Client: The target is a YrhB domain-containing protein from Actinomycetes, possibly a single domain of it: MILRDAWHRAQEMLDSTIRVRHPVEIVICAVVEHETAWAFAYNTRPFLENADFLAGLVGNGPVVVPKNGDSPFLASSARPILEQLDQLDQLASEA

The starting nanobody, numbered sequentially along its chain, is: QVQLQESGGGLVQPGGSLRLSCAASGTTVLSNEMGWYRQAPGKERELVASIDLFGSTNYAESVEGRFTISRDNVKNTLYLQMNSLKPEDTAMYYCRDLYFKSWGQGTQVTVSS

Backbone model:
């Protein structure tokens, strides 16, 4: 799976889940690649571009897109994303 | 926190060219949107050009056709090729990263005969 495909899957998930509840535009703002998955940070455009903290999302964990084609999911916001991706990478390497 | 380091500014005659670089360090995260801004004395910073992770670009009308933004995701480096420079392009040029909302220190571009 290449970055463009993973990005589209993450965007689709955001559009169908978070954007439905938040009419303000949701933008993927950064990406991290790990061995077995991609992780996408996101927030609202006013927050990202204009520091409008009242428009921003709070407590939103990143979207994880597994490279093996498994369904995207939201990671926990309570743990560092790199630790969560390391755990996912270890599980994939044991397969 | 990402650190941004601009370079490539200088003094050039009208009609000349310069290439600005912005190296991002201290992270393995690729920001979706990065951009170049400029600030002339007594004016506010203004967007000059932006580029997303997949190469979609946006330019201020005053620079369109003369400036080209590009990025190298492997080096995490942003570029601005400036051609056909005019005295009106004289400004401090800043790199910006949307995700970290970081600014560099700036690099001076002076276009003077």
């Amino acid at each position: 799976m290449i970055l463009r495909d993973a990005w589209h899957r993450a965007q689709e998930m955001l559009d169908s889940t978070i954007r439905v509840r938040h009419p303000v535009e949701i933008v993927i703002c950064a990406v991290v690649e790990h061995e077995t998955a991609w992780a996408f940070a996101y927030n609202t455009r006013p927050f990202l571009e204009n520091a409008d903290f009242l428009a921003g999302l709070v407590g939103n964990g990143p979207v994880v897109v597994p490279k093996n084609g498994d369904s995207p999911f939201l990671a926990s916001s309570a743990r560092p994303i790199l630790e969560q991706l390391d755990q996912l990478d270890q599980l994939a390497s044991e397969a | 926190q990402v650190q941004l380091q601009e370079s490539g500014g200088g003094l050039v005659q009208p009609g000349g060219s310069l290439r600005l670089s912005c190296a991002a360090s201290g992270t393995t995260v690729l920001s979706n949107e990065m951009g170049w801004y400029r600030q002339a004395p007594g004016k506010e910073r203004e967007l000059v050009a932006s580029i997303d992770l997949f190469g979609s670009t946006n330019y201020a009308e005053s620079v369109e056709g003369r400036f080209t933004i590009s990025r190298d995701n492997v080096k995490n480096t942003l570029y601005l090729q400036m051609n056909s420079l005019k005295p009106e392009d004289t400004a401090m040029y800043y790199c910006r990263d949307l995700y970290f909302k970081s600014w560099g220190q700036g690099t001076q571009v002076t276009v003077s005969s």

Consultant: All the structures and binding outcomes here come from computer prediction, and none is measured.

Client: What happens with Lys101 to Ile, in the binder's CDR3?

Consultant: It is predicted to impair binding. Lys101 hydrogen-bonds to the backbone of target Phe47 and rests against Leu48. Isoleucine's side chain cannot donate that bond, but the design has no reliable pose, so the cause is uncertain. The starting design remains the running best.

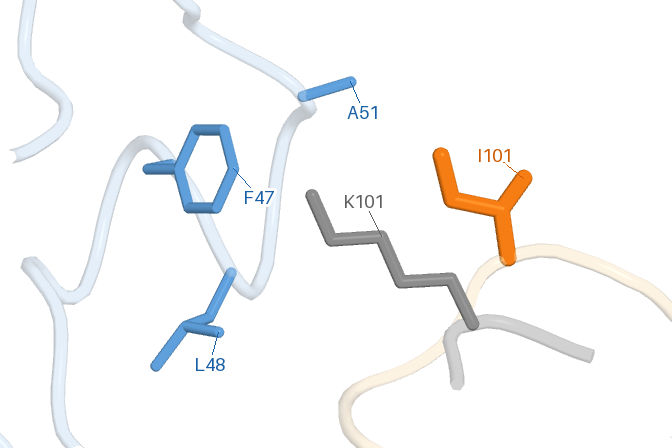
Lys101 to Ile near target Phe47, Leu48 and Ala51, with the old side chain gray, the new one orange and target residues blue. The close-ups each come from a single predicted structure, whose polar contacts are dashed; the text goes by what most predictions agree on, which may be fewer bonds.

Client: And Val29 to Trp, in CDR1?

Consultant: This is predicted to bind better, and becomes the running best. Valine only grazes target Ala30, Val31 and Val32. Tryptophan packs against them and reaches Ala39, Phe40, Ala41, Pro62 and Ile81, so its broad ring probably covers a hydrophobic patch that valine leaves open. Binder Thr28 also meets target Leu82, while the salt bridge from binder Glu33 to target Arg45 is lost.

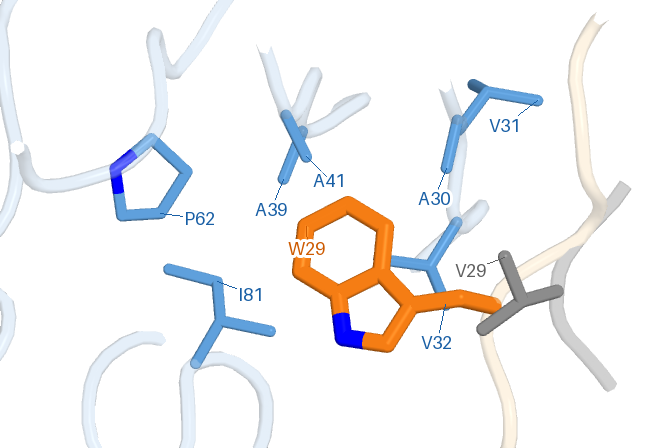
Val29 to Trp beside target Ala30, Val31, Val32, Ala39, Ala41, Pro62 and Ile81.

Client: What about Thr28 to Trp, next door?

Consultant: The calculation strongly disfavors it. Threonine touches target Leu82, and tryptophan adds Val32 and Ile81. The added contacts don't explain the result, though the ring may crowd binder Trp29, which uses those same residues. Thr28 stays.

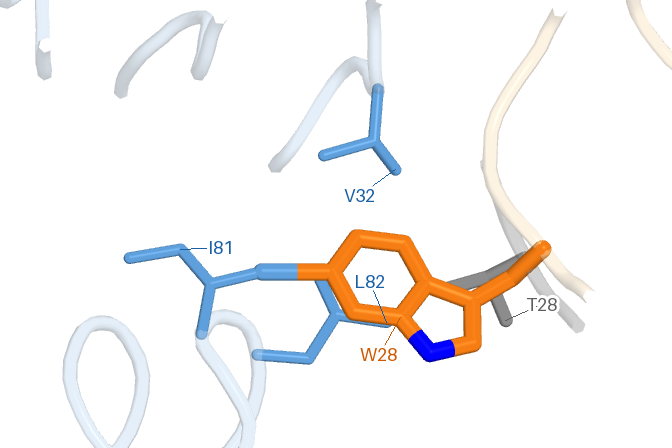
Thr28 to Trp with target Val32, Ile81 and Leu82.

Client: How does Trp29 to Phe compare?

Consultant: It is predicted to weaken binding, so Trp29 stays. Phenylalanine touches the same target residues, and its smaller ring may fill the patch less completely. Elsewhere, binder Asn32 loses target Trp7 but hydrogen-bonds to the Ala30 backbone, and binder Asn73 and Val74 meet target Glu33.

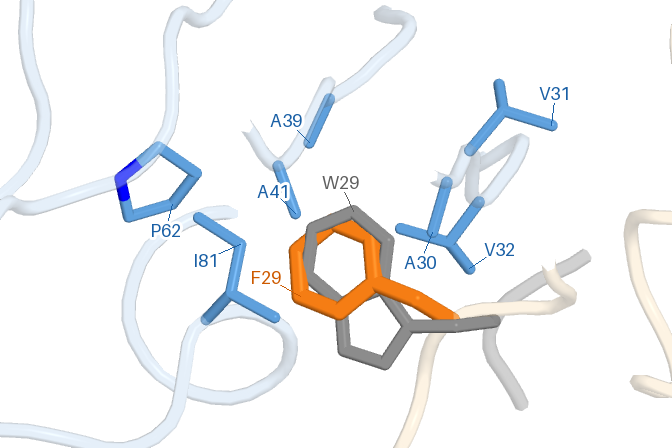
Trp29 to Phe among target Ala30, Val31, Val32, Ala39, Ala41, Pro62 and Ile81.

Client: In CDR2, what does Phe54 to Tyr do?

Consultant: It is predicted to bind far worse. Phe54 lies against Leu3, Arg4 and Trp7 on a target helix. Tyrosine adds only a hydroxyl, which may be hard to accommodate, but no dependable pose emerges to show why. Phe54 is kept.

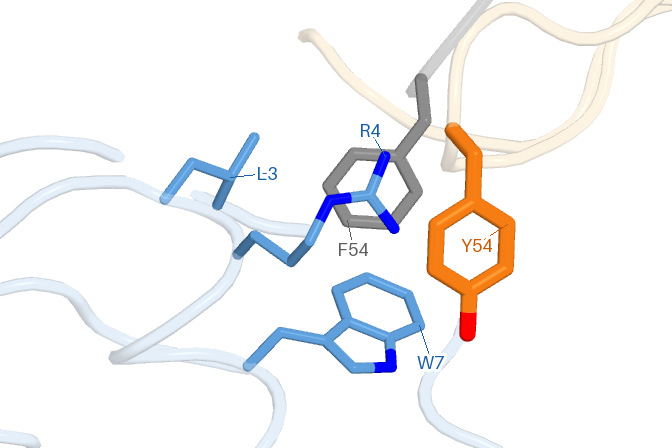
Phe54 to Tyr, laid onto the earlier design's pose, with target Leu3, Arg4 and Trp7.

Client: And Asn32 to Trp, in CDR1?

Consultant: The calculation favors it, making this the running best. Asparagine packs against target Trp7 and Cys29 and hydrogen-bonds to the backbones of Ile28 and Cys29. Tryptophan gives up the Ile28 bond, keeps the rest, and packs against Ile28, Val31 and Phe40. That added nonpolar contact plausibly outweighs the lost bond. Binder Leu53 leaves target Trp7, while binder Tyr99 gains target Val27 and Glu49, and binder Phe100 gains target Leu48.

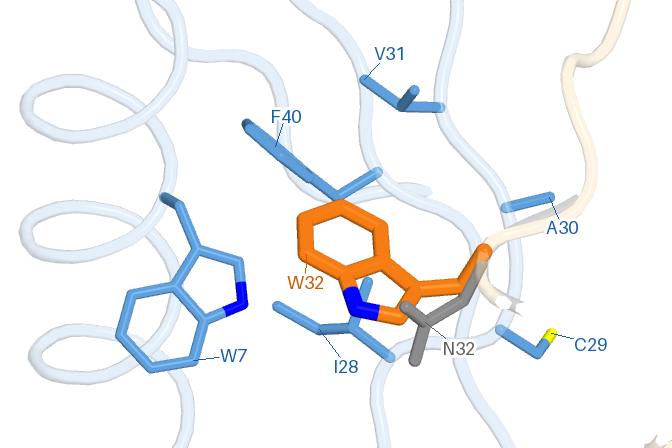
Asn32 to Trp with target Trp7, Ile28, Cys29, Ala30, Val31 and Phe40.

Client: What about Phe54 to Ile?

Consultant: That is computed to be unfavorable, and is not kept. Isoleucine retains target Arg4 but loses Leu3 and Trp7, suggesting that a branched hydrophobic side chain cannot span the helix face as the flat ring does. Binder Trp32 also loses target Phe40, and binder Tyr99 loses target Glu49.

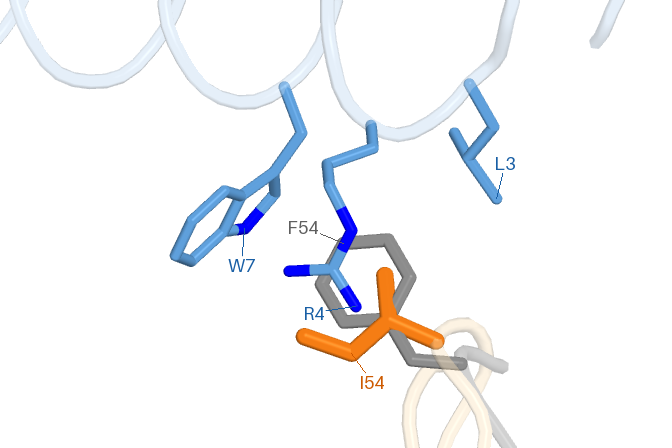
Phe54 to Ile beside target Leu3, Arg4 and Trp7.

Client: How does Trp32 to Lys fare?

Consultant: It is predicted to impair binding. Lysine still touches target Trp7 and Cys29 and keeps the backbone bond, but loses Ile28, Val31 and Phe40. A slender, charged chain seems a poor cover for this nonpolar surface. The CDR3 contacts that arrived with Trp32 vanish too, although binder Leu53 regains target Trp7. Trp32 stays.

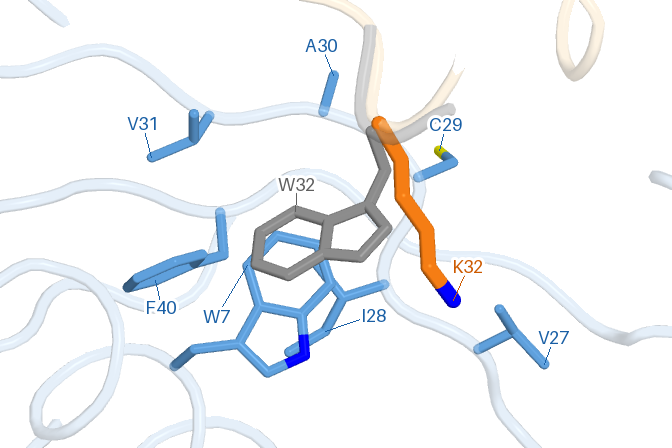
Trp32 to Lys with target Trp7, Val27, Ile28, Cys29, Ala30, Val31 and Phe40.

Client: What if Leu30 to Asp and Ser31 to Arg come together in CDR1?

Consultant: The pair is predicted to weaken binding greatly, and is dropped. Asp30 keeps leucine's backbone bond to target Val31, touches Val32 and hydrogen-bonds to the Glu33 backbone. Where serine skims target Cys29 and Ala30, Arg31 packs against Val31 and bonds to its backbone. But the pose shifts: binder Trp32 loses target Trp7, Ile28 and its bond to Cys29, which now pairs with binder Glu33. The loop appears to slip along the target strand, though neither substitution can be blamed alone.

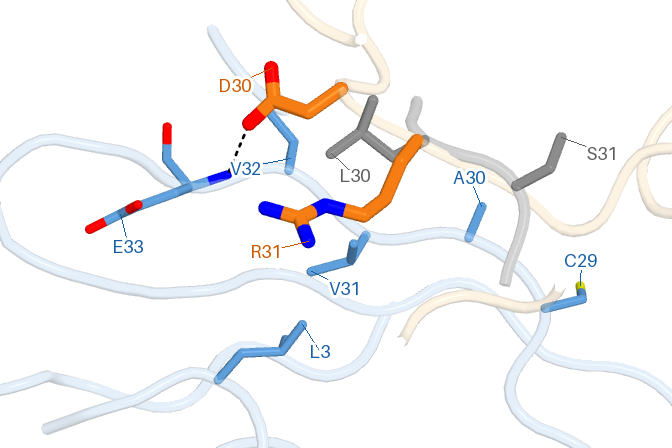
Leu30 to Asp and Ser31 to Arg with target Leu3, Cys29, Ala30, Val31, Val32 and Glu33.

Client: And Tyr99 to Arg, in CDR3?

Consultant: This design is predicted to bind worse. Tyrosine contacts target Val27, Cys29, Leu48 and Glu49, whereas arginine holds only Cys29 and forms no salt bridge with Glu49. The ring's packing surface seems more useful than a positive charge, so Tyr99 stays.

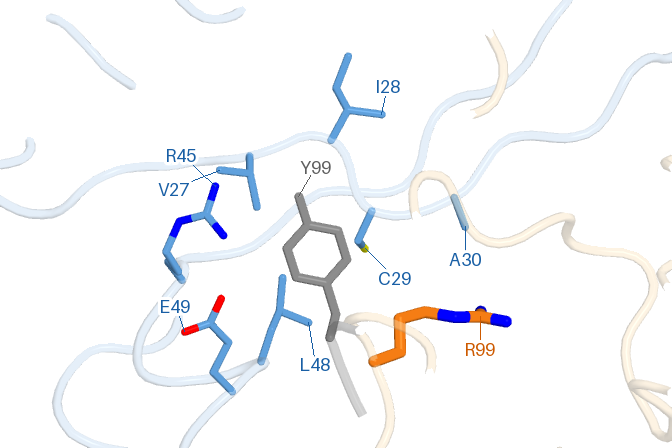
Tyr99 to Arg near target Val27, Ile28, Cys29, Ala30, Arg45, Leu48 and Glu49.

Client: What does Lys101 to Ile do now that Trp29 and Trp32 are in place?

Consultant: Predicted binding is essentially unchanged, and Lys101 is retained. Here lysine rests on target Glu49 without its earlier hydrogen bond, and isoleucine touches Phe47 instead. With the tryptophans anchoring the binder, this position may matter less than it does in the starting design.

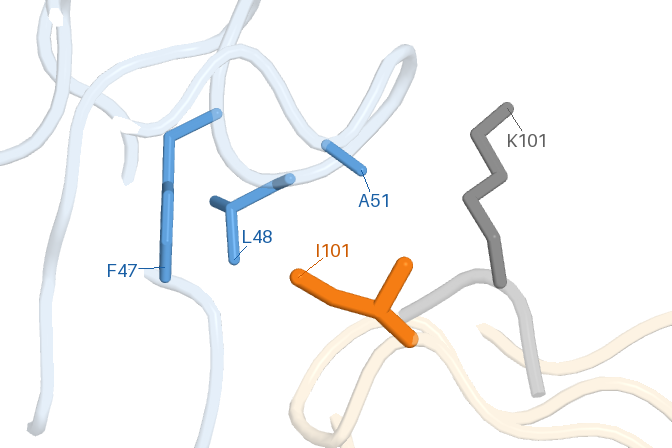
Lys101 to Ile, with the old binder laid onto the new pose, near target Phe47, Leu48 and Ala51.

Client: What about Phe54 to Gly?

Consultant: The calculation disfavors it, so it is set aside. Having no side chain, glycine makes no lasting contact in place of those with target Leu3, Arg4 and Trp7. Binder Trp32, Tyr99 and Phe100 also lose some packing. Binder Lys101 recovers its contacts with target Phe47 and Leu48, apparently too little to compensate.

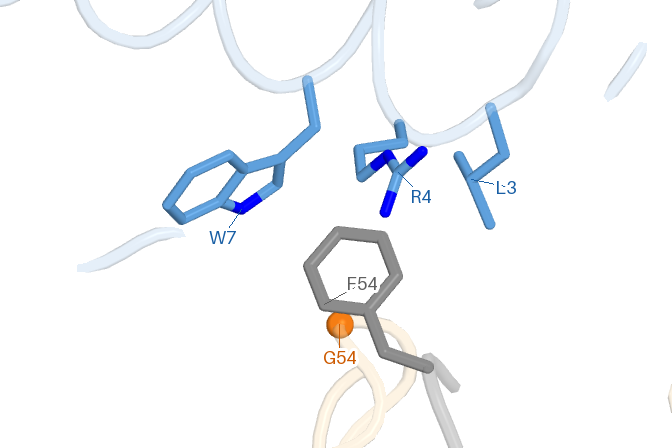
Phe54 to Gly beside target Leu3, Arg4 and Trp7.

Client: And Phe54 to Val?

Consultant: It is computed to be unfavorable, and Phe54 stays. Like isoleucine, valine touches only target Arg4, probably for lack of reach. Binder Leu53 picks up target Leu3, but binder Trp32 loses target Val31.

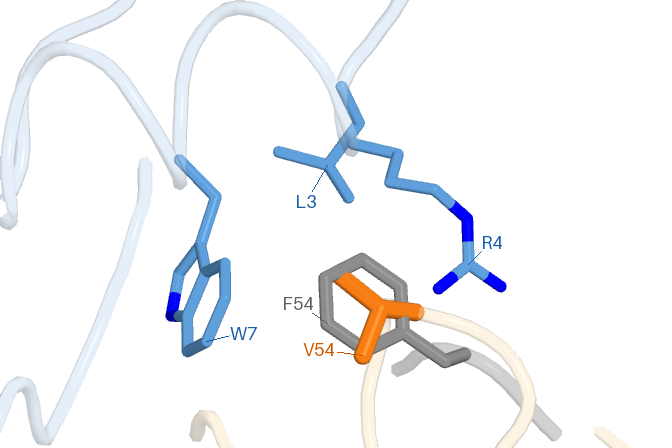
Phe54 to Val with target Leu3, Arg4 and Trp7.

Client: How about Leu53 to Val in CDR2, together with Leu98 to Gly in CDR3?

Consultant: Together they are predicted to improve binding, and both enter the running best. Leu53 touches target Val31, whereas Val53 meets Leu3. Position 98 only brushes the target, at Glu49 before and Leu48 after. Binder Tyr99 trades target Val27, Leu48 and Glu49 for Ala30 and Ala41, and binder Lys101 gains target Leu48. The smaller residues may let the loops settle differently, but their separate contributions are unknown.

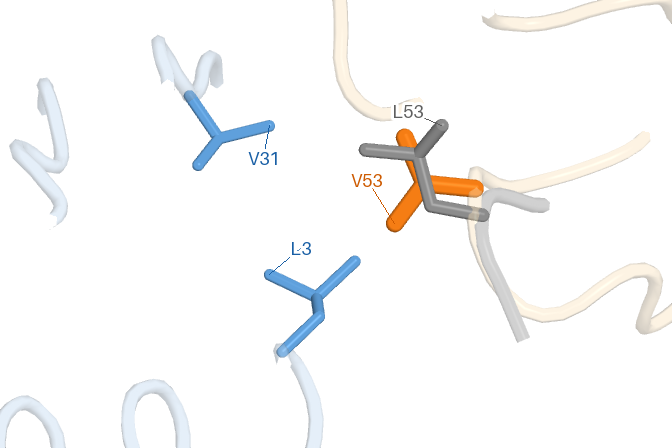
Leu53 to Val with target Leu3 and Val31.

Client: What happens with Phe54 to Arg?

Consultant: It is strongly disfavored by the calculation, and is not kept. Arginine retains target Trp7 but loses Leu3 and Arg4, while binder Val53 gains target Val31. Besides removing the ring, it brings a positive charge near target Arg4, which may add repulsion.

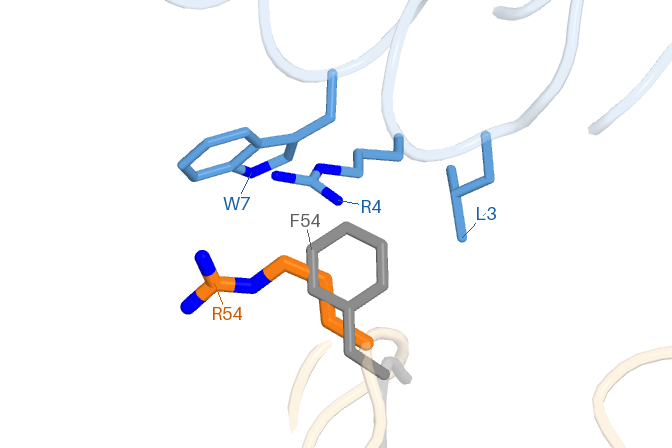
Phe54 to Arg beside target Leu3, Arg4 and Trp7.

Client: And Ser31 to Arg on its own?

Consultant: That is predicted to weaken binding, so Ser31 stays. Either residue only skims target Cys29 and Ala30, leaving no local explanation. The effect may be indirect: binder Tyr99 moves from target Ala30 and Ala41 back to Val27 and Leu48, and binder Phe100 replaces Lys101 against that leucine.

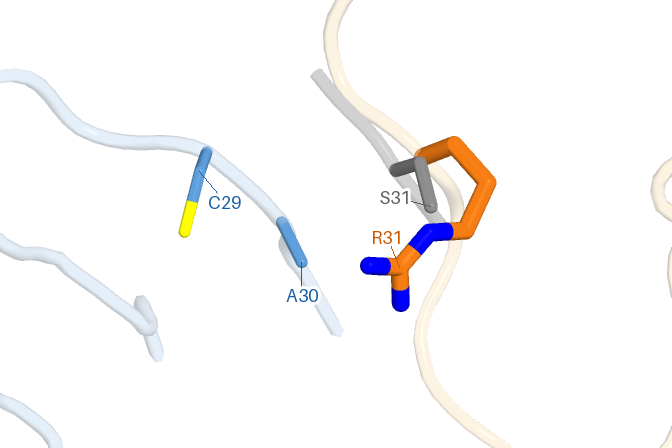
Ser31 to Arg near target Cys29 and Ala30.

Client: What about Trp32 to Tyr?

Consultant: It is predicted to bind worse, and Trp32 stays. Tyrosine keeps the packing and backbone bond with target Cys29 but loses Trp7, Ile28, Ala30, Val31 and Phe40, while binder Lys101 gains a bond to the target's Leu48 backbone. An aromatic ring alone seems insufficient, and tryptophan's larger double ring is probably what bridges helix and strands.

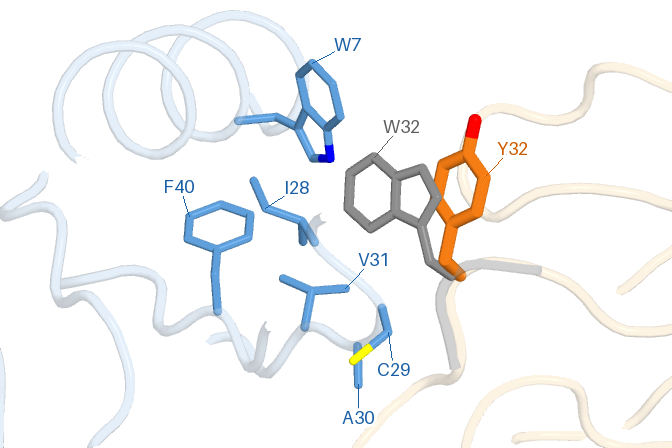
Trp32 to Tyr with target Trp7, Ile28, Cys29, Ala30, Val31 and Phe40.

Client: Which design is best overall?

Consultant: The one combining Val29 to Trp, Asn32 to Trp, Leu53 to Val and Leu98 to Gly. It is predicted to bind far better than the start, with a confidently modelled interface. Its sequence is: QVQLQESGGGLVQPGGSLRLSCAASGTTWLSWEMGWYRQAPGKERELVASIDVFGSTNYAESVEGRFTISRDNVKNTLYLQMNSLKPEDTAMYYCRDGYFKSWGQGTQVTVSS

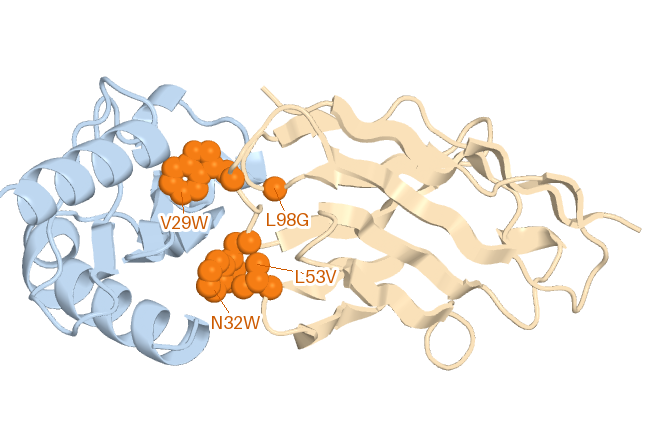
The whole final complex, with the target pale blue, the binder pale orange and side chains that differ from the start as orange spheres.

Client: So what does this target want from a binder?

Consultant: The predictions favor broad aromatic side chains on its nonpolar surfaces. Binder Trp29 covers the patch around target Val32, Phe40, Pro62 and Ile81, and binder Trp32 links target Trp7 to the strands bearing Ile28, Val31 and Phe40. Backbone bonds from binder positions 30 and 32 to target Val31 and Cys29 align CDR1. Binder Phe54 spans target Leu3, Arg4 and Trp7, and is favored over every replacement tried, even tyrosine. Binder Tyr99 covers target Cys29, Ala30 and Ala41.

Around these anchors, the predictions favor the binder's smaller residues: Thr28, Ser31, and Val53 with Gly98 as a pair. They disfavor smaller rings at 29 or 32, tryptophan at 28, and the positive charges tried at 31, 32, 54 and 99. Extra contacts alone do not guarantee better predicted binding, especially when they displace an anchor.